# Reading a nanobody interface with a Bacillus DUF3889 protein

The target is a DUF3889 domain-containing protein from an unclassified Bacillus, possibly just one domain of it: MARNVEYEQRPAPAYAKWGRIAMQETKRKYPNAQIVDYLHVGRKENPKTTTETFKLWLKQAGREFGVYVTIKFDTKTEKLLQLTIKETNR

The starting binder is a nanobody (VHH): QVQLQESGGGLVQPGGSLRLSCAASGFTLRNYRMRWYRQAPGEEREFVAFIPADGPFTNYADSVKGRFTISRDNGKNTLYLQMNSLKPEDTAVYFCVATDSSTRSSWGQGTQVTVSS

Backbone model:
């Protein structure tokens, strides 16, 4: 049963925790939409606060649109400070 | 130039399993966002699953969650879709899709999956 060991996950990238939160909060805000794509846009790290930005693509009732999820957190403690979700046309 | 070739489709009974493969050439699969879509006759293409370029996240359509698993083998430059507990509703042509950082998508030609007694 030792099949396809190379499918095992490498250590998660630093933004993985925030990407999961972005997915969860987006699904909470749009419970009838399907998240059909995901992109980690980037990380902006400052000594006090860090921002992670994700782009998610959604499909709801035949309509496709995107959202940017921006997550700001304390750089040292990783305490969530702000999460925003902004719709885009794509 | 990005090229994708799906394989592994076929006829299977309800409750059965299939593993689809999508061989990539002309690019390194590791750097691309990969998805599976499917299309039944007379219907729009339907999202099935995605796996990002970097990271362990996967996501699935609610209709396949718990039954299908998307994975990649970067050493073989191949994307997979393990399909278990297949239902007649899963009958469709399945497409592999690769998307680069600029949102440009390339599609494979598709592989037919038929779930029928």
């Amino acid at each position: 049963m030792a099949r396809n060991v190379e499918y095992e996950q490498r250590p998660a990238p630093a933004y993985a925790k925030w990407g999961r939160i972005a997915m969860q909060e987006t699904k909470r805000k749009y419970p009838n939409a399907q998240i059909v794509d995901y992109l980690h846009v980037g990380r902006k790290e400052n000594p006090k606060t860090t921002t992670e930005t994700f782009k998610l693509w959604l499909k709801q009732a035949g309509r496709e649109f995107g959202v940017y999820v921006t997550i700001k957190f304390d750089t040292k403690t990783e305490k969530l400070l702000q999460l925003t979700i902004k719709e885009t046309n794509r | 130039q990005v090229q994708l070739q799906e394989s592994g489709g076929g006829l299977v009974q309800p409750g059965g399993s299939l593993r689809l493969s999508c061989a990539a050439s002309g690019f390194t699969l590791r750097n691309y966002r990969m998805r599976w879509y499917r299309q039944a006759p007379g219907e729009e293409r339907e999202f099935v699953a995605f796996i990002p370029a970097d990271g362990p996240f996967t996501n699935y359509a609610d209709s396949v969650k718990g039954r299908f698993t998307i994975s990649r083998d970067n050493g073989k430059n191949t994307l997979y879709l393990q399909m278990n507990s297949l239902k007649p509703e899963d009958t469709a042509v399945y497409f592999c899709v690769a998307t680069d950082s600029s949102t440009r998508s390339s599609w494979g030609q598709g592989t037919q999956v038929t779930v029928s007694s």

Residues are numbered sequentially along each chain, with no antibody scheme. Every verdict on binding here comes from assessing the interface in a predicted structure, so neither structures nor outcomes are measured.

The site centres on a target strand running from Gln34 to Val41. Beside it lie helical residues including Gly19, Arg20 and Met23, strand residues Trp57 and Lys59, and loop residues Arg10 and Pro13. Each round changes the parent, meaning the best design so far, and the changes are dropped unless the variant replaces it.

## CDR1 and CDR2 across the site

Problem 1. The binder's Arg35 forms a salt bridge with target Asp37, Gly55 grazes target Pro13, and Phe57 rests on target Gly19, Arg20 and Tyr38. Can I order Arg35 to Lys, Gly55 to Leu and Phe57 to Arg without worrying about losing binding?

Solution. No, predicted binding drops sharply. No reliable pose emerges. An arginine beside the target's Arg20 may be repelled, but the other changes could also contribute.

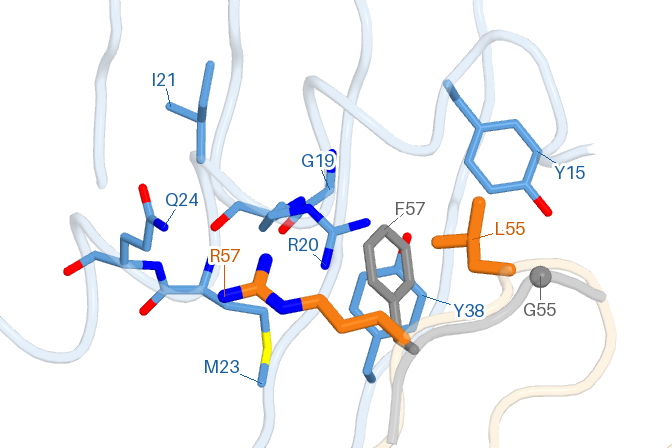
Phe57 to Arg and Gly55 to Leu, overlaid on the parent's pose, with old side chains gray, new ones orange and target residues such as Arg20 and Tyr38 blue. These views use one predicted model apiece and draw its polar contacts as dashes; the text counts only contacts that most of the models share.

Problem 2. The binder's Arg30 sits near the like-charged target Arg10, and Pro52 lies against target Tyr38. Is Arg30 to Lys with Pro52 to Phe an upgrade?

Solution. No, a predicted downgrade. Lys30 makes no lasting contact. Phe52 reaches Tyr38, but the binder's Phe57 loses it, suggesting that the larger ring crowds its neighbour.

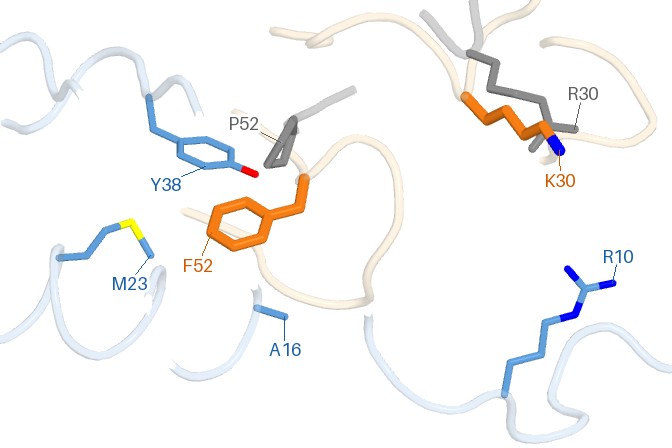
Pro52 to Phe and Arg30 to Lys, with target Arg10, Met23 and Tyr38.

Problem 3. The binder's Pro56 touches target Ala12, next to Phe57 on the helix. Say we engineer Arg30 to Tyr, Pro56 to Arg and Phe57 to Tyr. Gain, loss, or no real change?

Solution. A large predicted loss. The binder has no dependable placement. Tyrosine adds a hydroxyl that may lack a partner here, though this round cannot separate the changes.

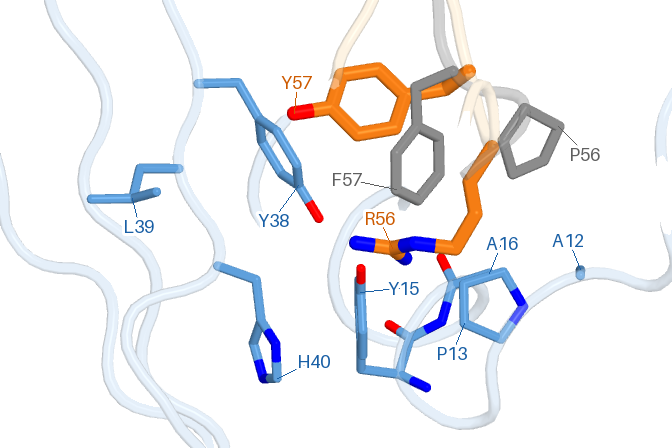
Phe57 to Tyr and Pro56 to Arg, overlaid on the parent's pose near target Ala12, Pro13 and Tyr38.

## The central strand

Problem 4. The binder's Arg33 pairs with target Asp37, hydrogen-bonds to the Tyr38 backbone and lies against Leu39 and Trp57. Binder Pro52 also meets Tyr38. Is it safe to order Arg33 to Pro with Pro52 to Ala?

Solution. No, binding is expected to fall steeply. The pose becomes uncertain. Proline offers neither arginine's charge nor its hydrogen-bond donors, a likely cause.

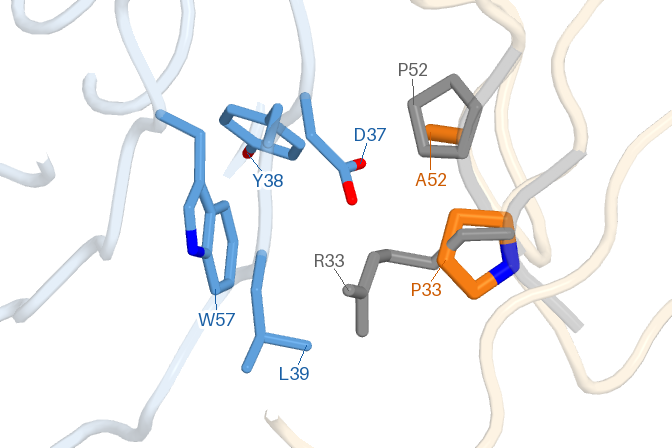
Arg33 to Pro and Pro52 to Ala, overlaid on the parent's pose beside target Asp37, Tyr38, Leu39 and Trp57.

Problem 5. The binder's Phe50 covers target Met23 and Ile35 through Tyr38, while Ser101 in CDR3 brushes target Leu39. Is Phe50 to Trp with Ser101 to Arg an upgrade?

Solution. Yes, a predicted upgrade, and the new parent. Trp50 keeps the packing and adds a hydrogen bond to the target's Ile35 backbone, which its ring NH can donate and phenylalanine cannot. Arg101 only skims target Leu39, His40 and Val41. The tryptophan looks the likelier source of the gain, but is not tested alone.

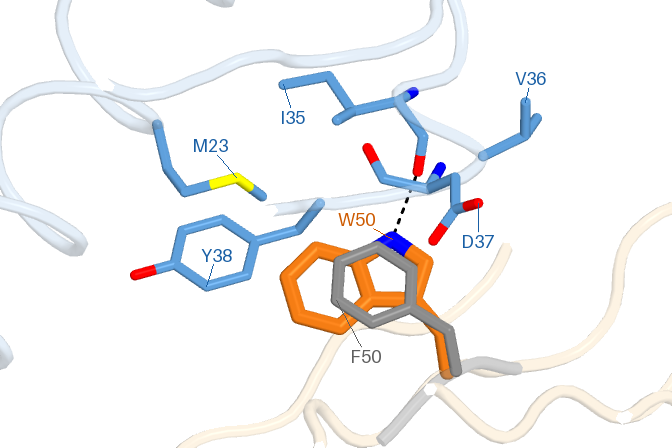
Phe50 to Trp against target Met23 and Ile35 through Tyr38.

Problem 6. The binder's Arg33 holds target Asp37, and Phe57 sits between the target's helix and Tyr38. Say we make Arg33 to Tyr and Phe57 to Tyr. What happens to binding?

Solution. A heavy loss is predicted. No convincing complex forms. Tyr33 cannot make a salt bridge, and Tyr57 brings polarity to a packing site; either could be responsible.

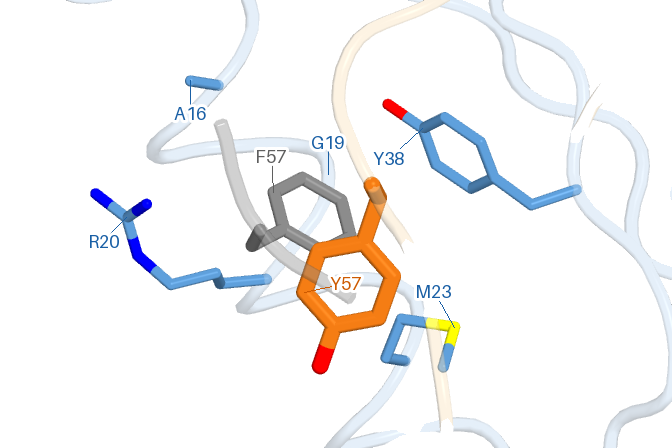
Phe57 to Tyr near target Gly19, Arg20, Met23 and Tyr38.

Problem 7. The binder's Thr99 lightly touches target Asp37, the partner of Arg33. Can I order Arg33 to Phe and Thr99 to Pro without risking binding?

Solution. No, modelled binding is far weaker. Phe33 meets target Val36, Asp37 and Tyr38, and Pro99 meets Asp37, but the pose shifts. The binder's Trp50 leaves target Ile35 and Val36, and its Arg35 loses a hydrogen bond to the Val36 backbone. Nonpolar contact seems a poor substitute for charge pairing.

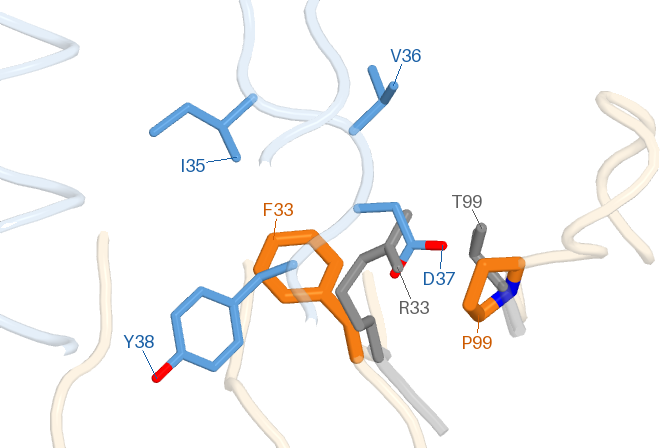
Arg33 to Phe and Thr99 to Pro, with the parent overlaid on the new pose, along target Ile35 through Tyr38.

Problem 8. The binder's Arg33 and Trp50 grip the target strand, and Phe57 meets the helix. Is Arg33 to Phe, Trp50 to Phe and Phe57 to Gly an upgrade?

Solution. No, a severe predicted downgrade. The placement is unreliable, plausibly because a salt bridge, a hydrogen bond donor and a packing ring all disappear together.

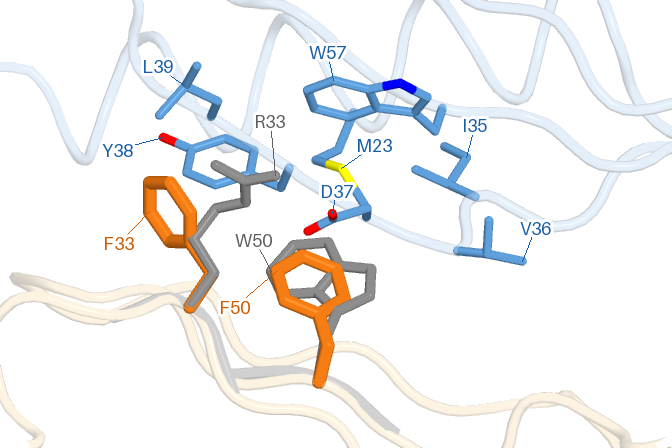
Trp50 to Phe and Arg33 to Phe, overlaid on the parent's pose near target Met23, Ile35, Asp37 and Trp57.

Problem 9. The binder's Phe57 covers target Gly19, Arg20 and Tyr38, while Arg101 skims target Leu39 through Val41. Say we engineer Phe57 to Gly and Arg101 to Ser. Gain, loss, or neither?

Solution. A large computed loss. No pose is trustworthy. The starting design docks with Ser101, so suspicion falls on Gly57, which has no side chain to fill the space.

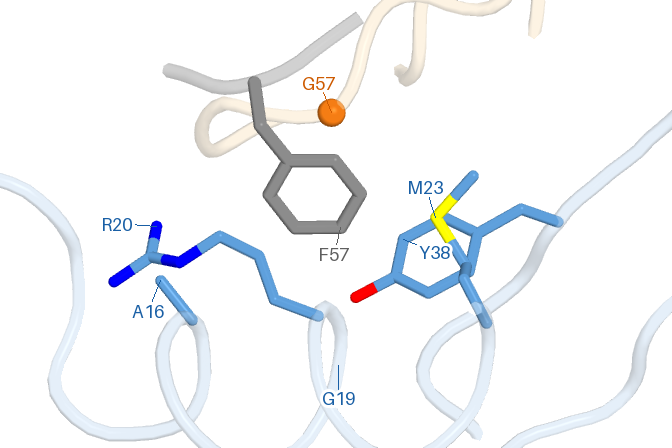
Phe57 to Gly beside target Gly19, Arg20 and Tyr38.

Problem 10. The binder's Arg33 pairs with target Asp37, Thr99 grazes it, and Ala53 has no stable contact. Can I safely order Arg33 to Tyr, Ala53 to Ser and Thr99 to Asp?

Solution. No, predicted binding falls a long way. The complex is poorly defined. Removing a positive charge near Asp37 while adding a negative one probably works against it.

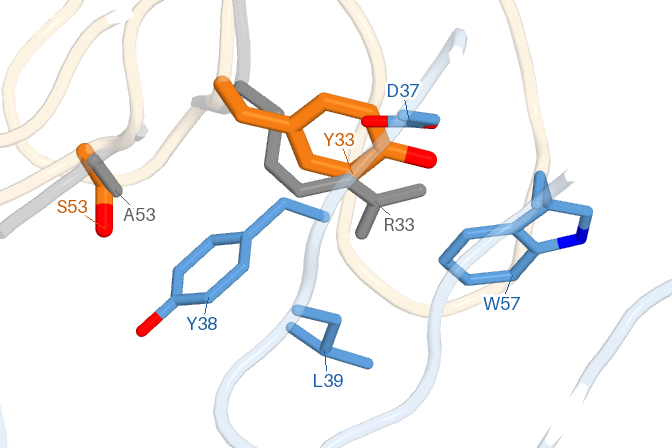
Arg33 to Tyr and Ala53 to Ser, overlaid on the parent's pose near target Asp37, Tyr38 and Trp57.

Problem 11. The binder's Leu29 makes no steady target contact, while Trp50 spans target Met23 and Ile35 through Tyr38. Is Leu29 to Phe with Trp50 to Phe an upgrade?

Solution. No, a major predicted downgrade. Phe50 retains only Asp37 and Tyr38, and the hydrogen bond is gone, although binder Phe57 picks up target Ala16. Phe50 packs more widely in the starting design, so Phe29, still off the target, may be disturbing the binder indirectly.

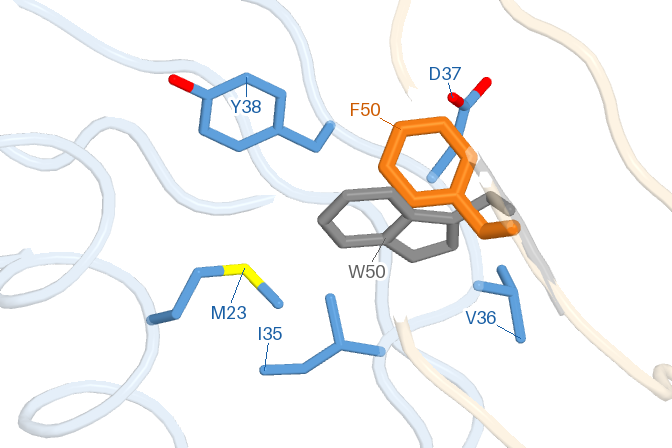
Trp50 to Phe with target Met23 and Ile35 through Tyr38.

## The rim and its neighbours

Problem 12. The binder's Pro56 now rests on target Pro13 and Ala16, and Thr103 just reaches target Trp57. Say we engineer Pro56 to Ser and Thr103 to Asn. Gain, loss, or no real change?

Solution. A predicted gain, and this becomes the parent. Ser56 keeps only Pro13, while Asn103 settles against the target's Trp57. That fuller contact or a more flexible CDR2 may help, apparently enough to offset binder Lys65 approaching the like-charged target Lys27.

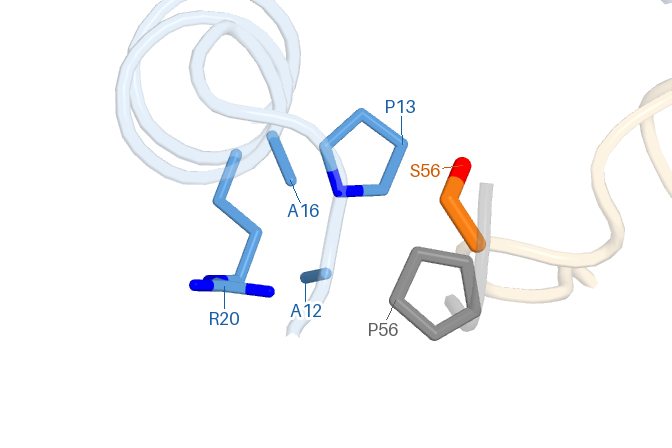
Pro56 to Ser near target Pro13, Ala16 and Arg20.

Problem 13. The binder's Phe57 now touches target Gly19, Met23 and Tyr38, with Arg33 and Thr99 at target Asp37. Can I order Arg33 to Ser, Phe57 to Tyr and Thr99 to Phe without worry?

Solution. No, binding is expected to be much weaker. No clear pose results. Serine is short and uncharged, so the missing salt bridge is one suspect, alongside the added bulk elsewhere.

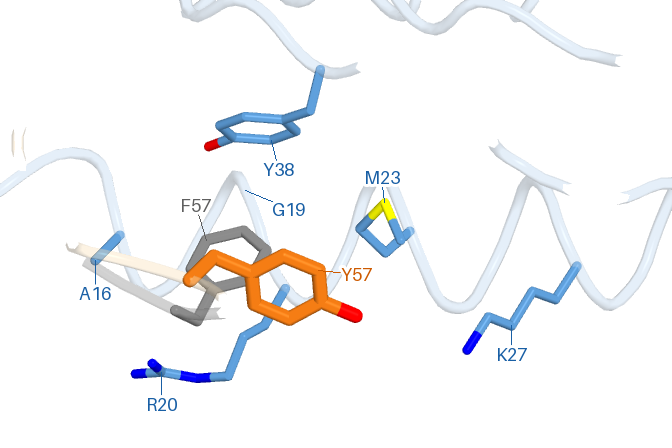
Phe57 to Tyr, overlaid on the parent's pose near target Gly19, Met23 and Tyr38.

Problem 14. The binder's Arg35 pairs with target Asp37 and hydrogen-bonds to the Val36 backbone, while Arg101 brushes target Leu39 through Val41. Is Arg35 to Met with Arg101 to His an upgrade?

Solution. No, a steep predicted downgrade. Met35 still touches Asp37 but makes neither polar interaction, and His101 has no lasting contact. Binder Lys65 moves away from target Lys27, without rescuing the design. Position 35 seems to need charge as well as length.

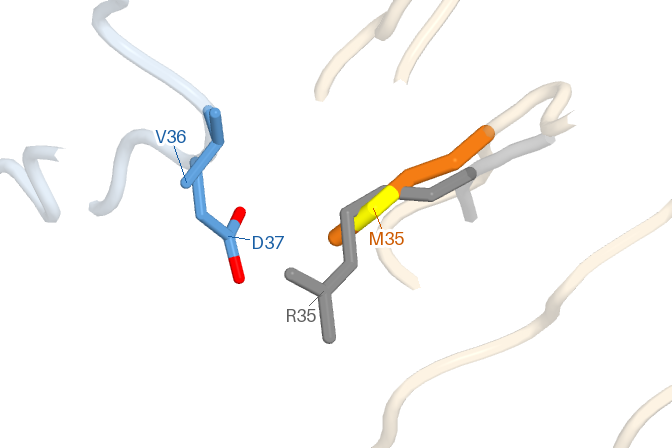
Arg35 to Met beside target Val36 and Asp37.

Problem 15. The binder's Phe57 lies on target Gly19, Met23 and Tyr38, and Thr99 grazes target Asp37. Say we make Phe57 to Asp and Thr99 to Asn. Which way does binding go?

Solution. Toward a large predicted loss. The docking is uncertain. Even with the target's Arg20 nearby, a short carboxylate probably suits this largely nonpolar patch badly.

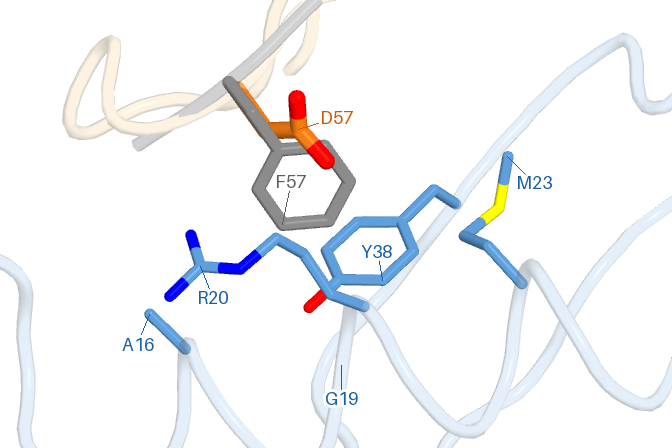
Phe57 to Asp, overlaid on the parent's pose near target Gly19, Arg20, Met23 and Tyr38.

Problem 16. The binder's Asp54 hydrogen-bonds to target Tyr15, and Asn103 lies on target Trp57. Can I order Asp54 to Arg and Asn103 to Ile without losing binding?

Solution. No, computed binding drops greatly. There is no credible pose. Asp54 pairs with target Arg10 in the starting design, so reversing its charge may be costly, though Ile103 could share the blame.

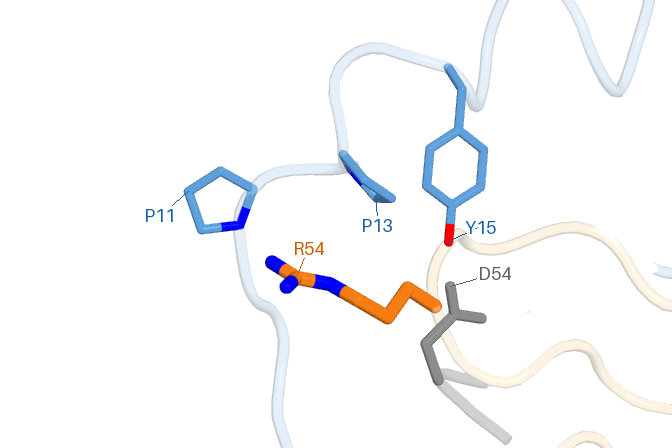
Asp54 to Arg near target Pro11, Pro13 and Tyr15.

Problem 17. The binder's Pro52 and Phe57 share target Tyr38, and Thr99 brushes target Asp37. Is Pro52 to Val, Phe57 to Met and Thr99 to Ser an upgrade?

Solution. Yes, a predicted upgrade, and all three carry forward. Val52 keeps Tyr38, Met57 covers target Gly19, Arg20 and Tyr38, and Ser99 still grazes Asp37. Binder Arg101 now packs against target Leu39 and hydrogen-bonds to the His40 backbone, while Arg35 gives up its bond to target Val36. Flexible, nonpolar methionine may fit the helix well, but the credit cannot be divided.

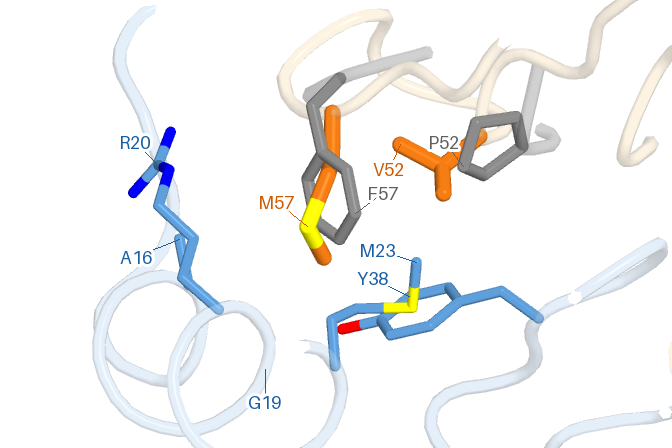
Phe57 to Met and Pro52 to Val against target Gly19, Arg20 and Tyr38.

Problem 18. The binder's Arg33 engages target Asp37, Tyr38, Leu39 and Trp57, with Ser99 close to Asp37. Say we engineer Arg33 to Leu and Ser99 to Asp. Gain, loss, or no real change?

Solution. A large predicted loss. The binder finds no settled position. As in round 10, the lost salt bridge and an acid facing an acid are likely reasons.

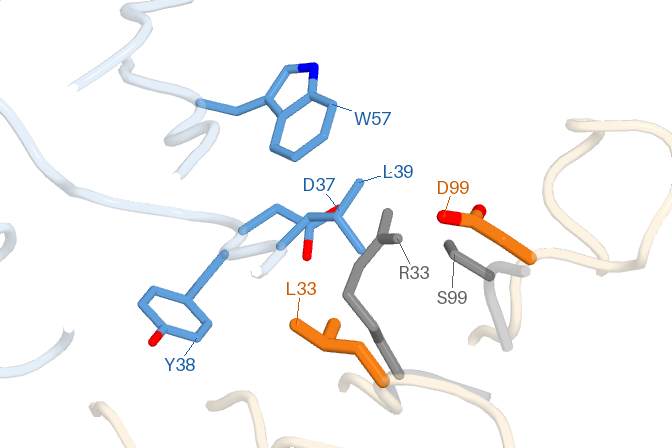
Arg33 to Leu and Ser99 to Asp, overlaid on the parent's pose near target Asp37, Leu39 and Trp57.

Problem 19. The binder's Gly55 has no steady contact, while Arg101 lies on target Leu39 and hydrogen-bonds to the His40 and Val41 backbone. Can I order Gly55 to Phe and Arg101 to Lys without worry?

Solution. No, predicted binding drops. Phe55 reaches target Tyr7, but Lys101 holds on to nothing. Lysine keeps the charge yet lacks arginine's broad array of donors, which may be what the backbone needs.

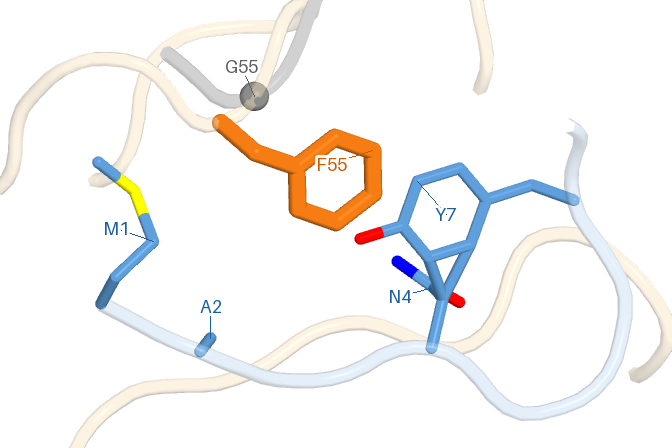
Gly55 to Phe near target Asn4 and Tyr7.

## The whole interface

The best design comes from round 17. It carries Trp50, Val52, Ser56, Met57, Ser99, Arg101 and Asn103, has a confidently modelled interface, and is predicted to bind far better than the start.

Final sequence: QVQLQESGGGLVQPGGSLRLSCAASGFTLRNYRMRWYRQAPGEEREFVAWIVADGSMTNYADSVKGRFTISRDNGKNTLYLQMNSLKPEDTAVYFCVASDRSNRSSWGQGTQVTVSS

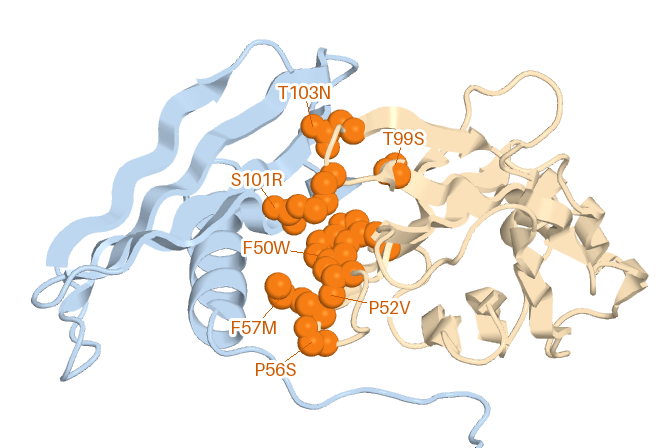
The final complex, with the target pale blue, the binder pale orange and side chains that differ from the start as orange spheres.

What does this target want? The predictions favor arginines at binder positions 33 and 35, both paired with target Asp37. Every variant replacing either fares far worse, though always with other changes. They also favor side chains that both pack and hydrogen-bond to the strand's backbone: Trp50 and Asn59 at target Ile35, and Arg101 at target His40 and Val41.

Toward the helix and the target's Tyr38, the models prefer a nonpolar Met or Phe at binder position 57 and a compact Val or Pro at 52. At the rim, they favor keeping Asp54, Ser56 and Asn103. The binder's framework adds Phe47 on target Val36 and Glu44 paired with target Lys59, neither of them varied here.

The predictions argue against charge, tyrosine or glycine at binder position 57, a large ring at 52, an acid at 99 and a positive charge at 54. Since these changes all come in combinations, treat each warning as an inference.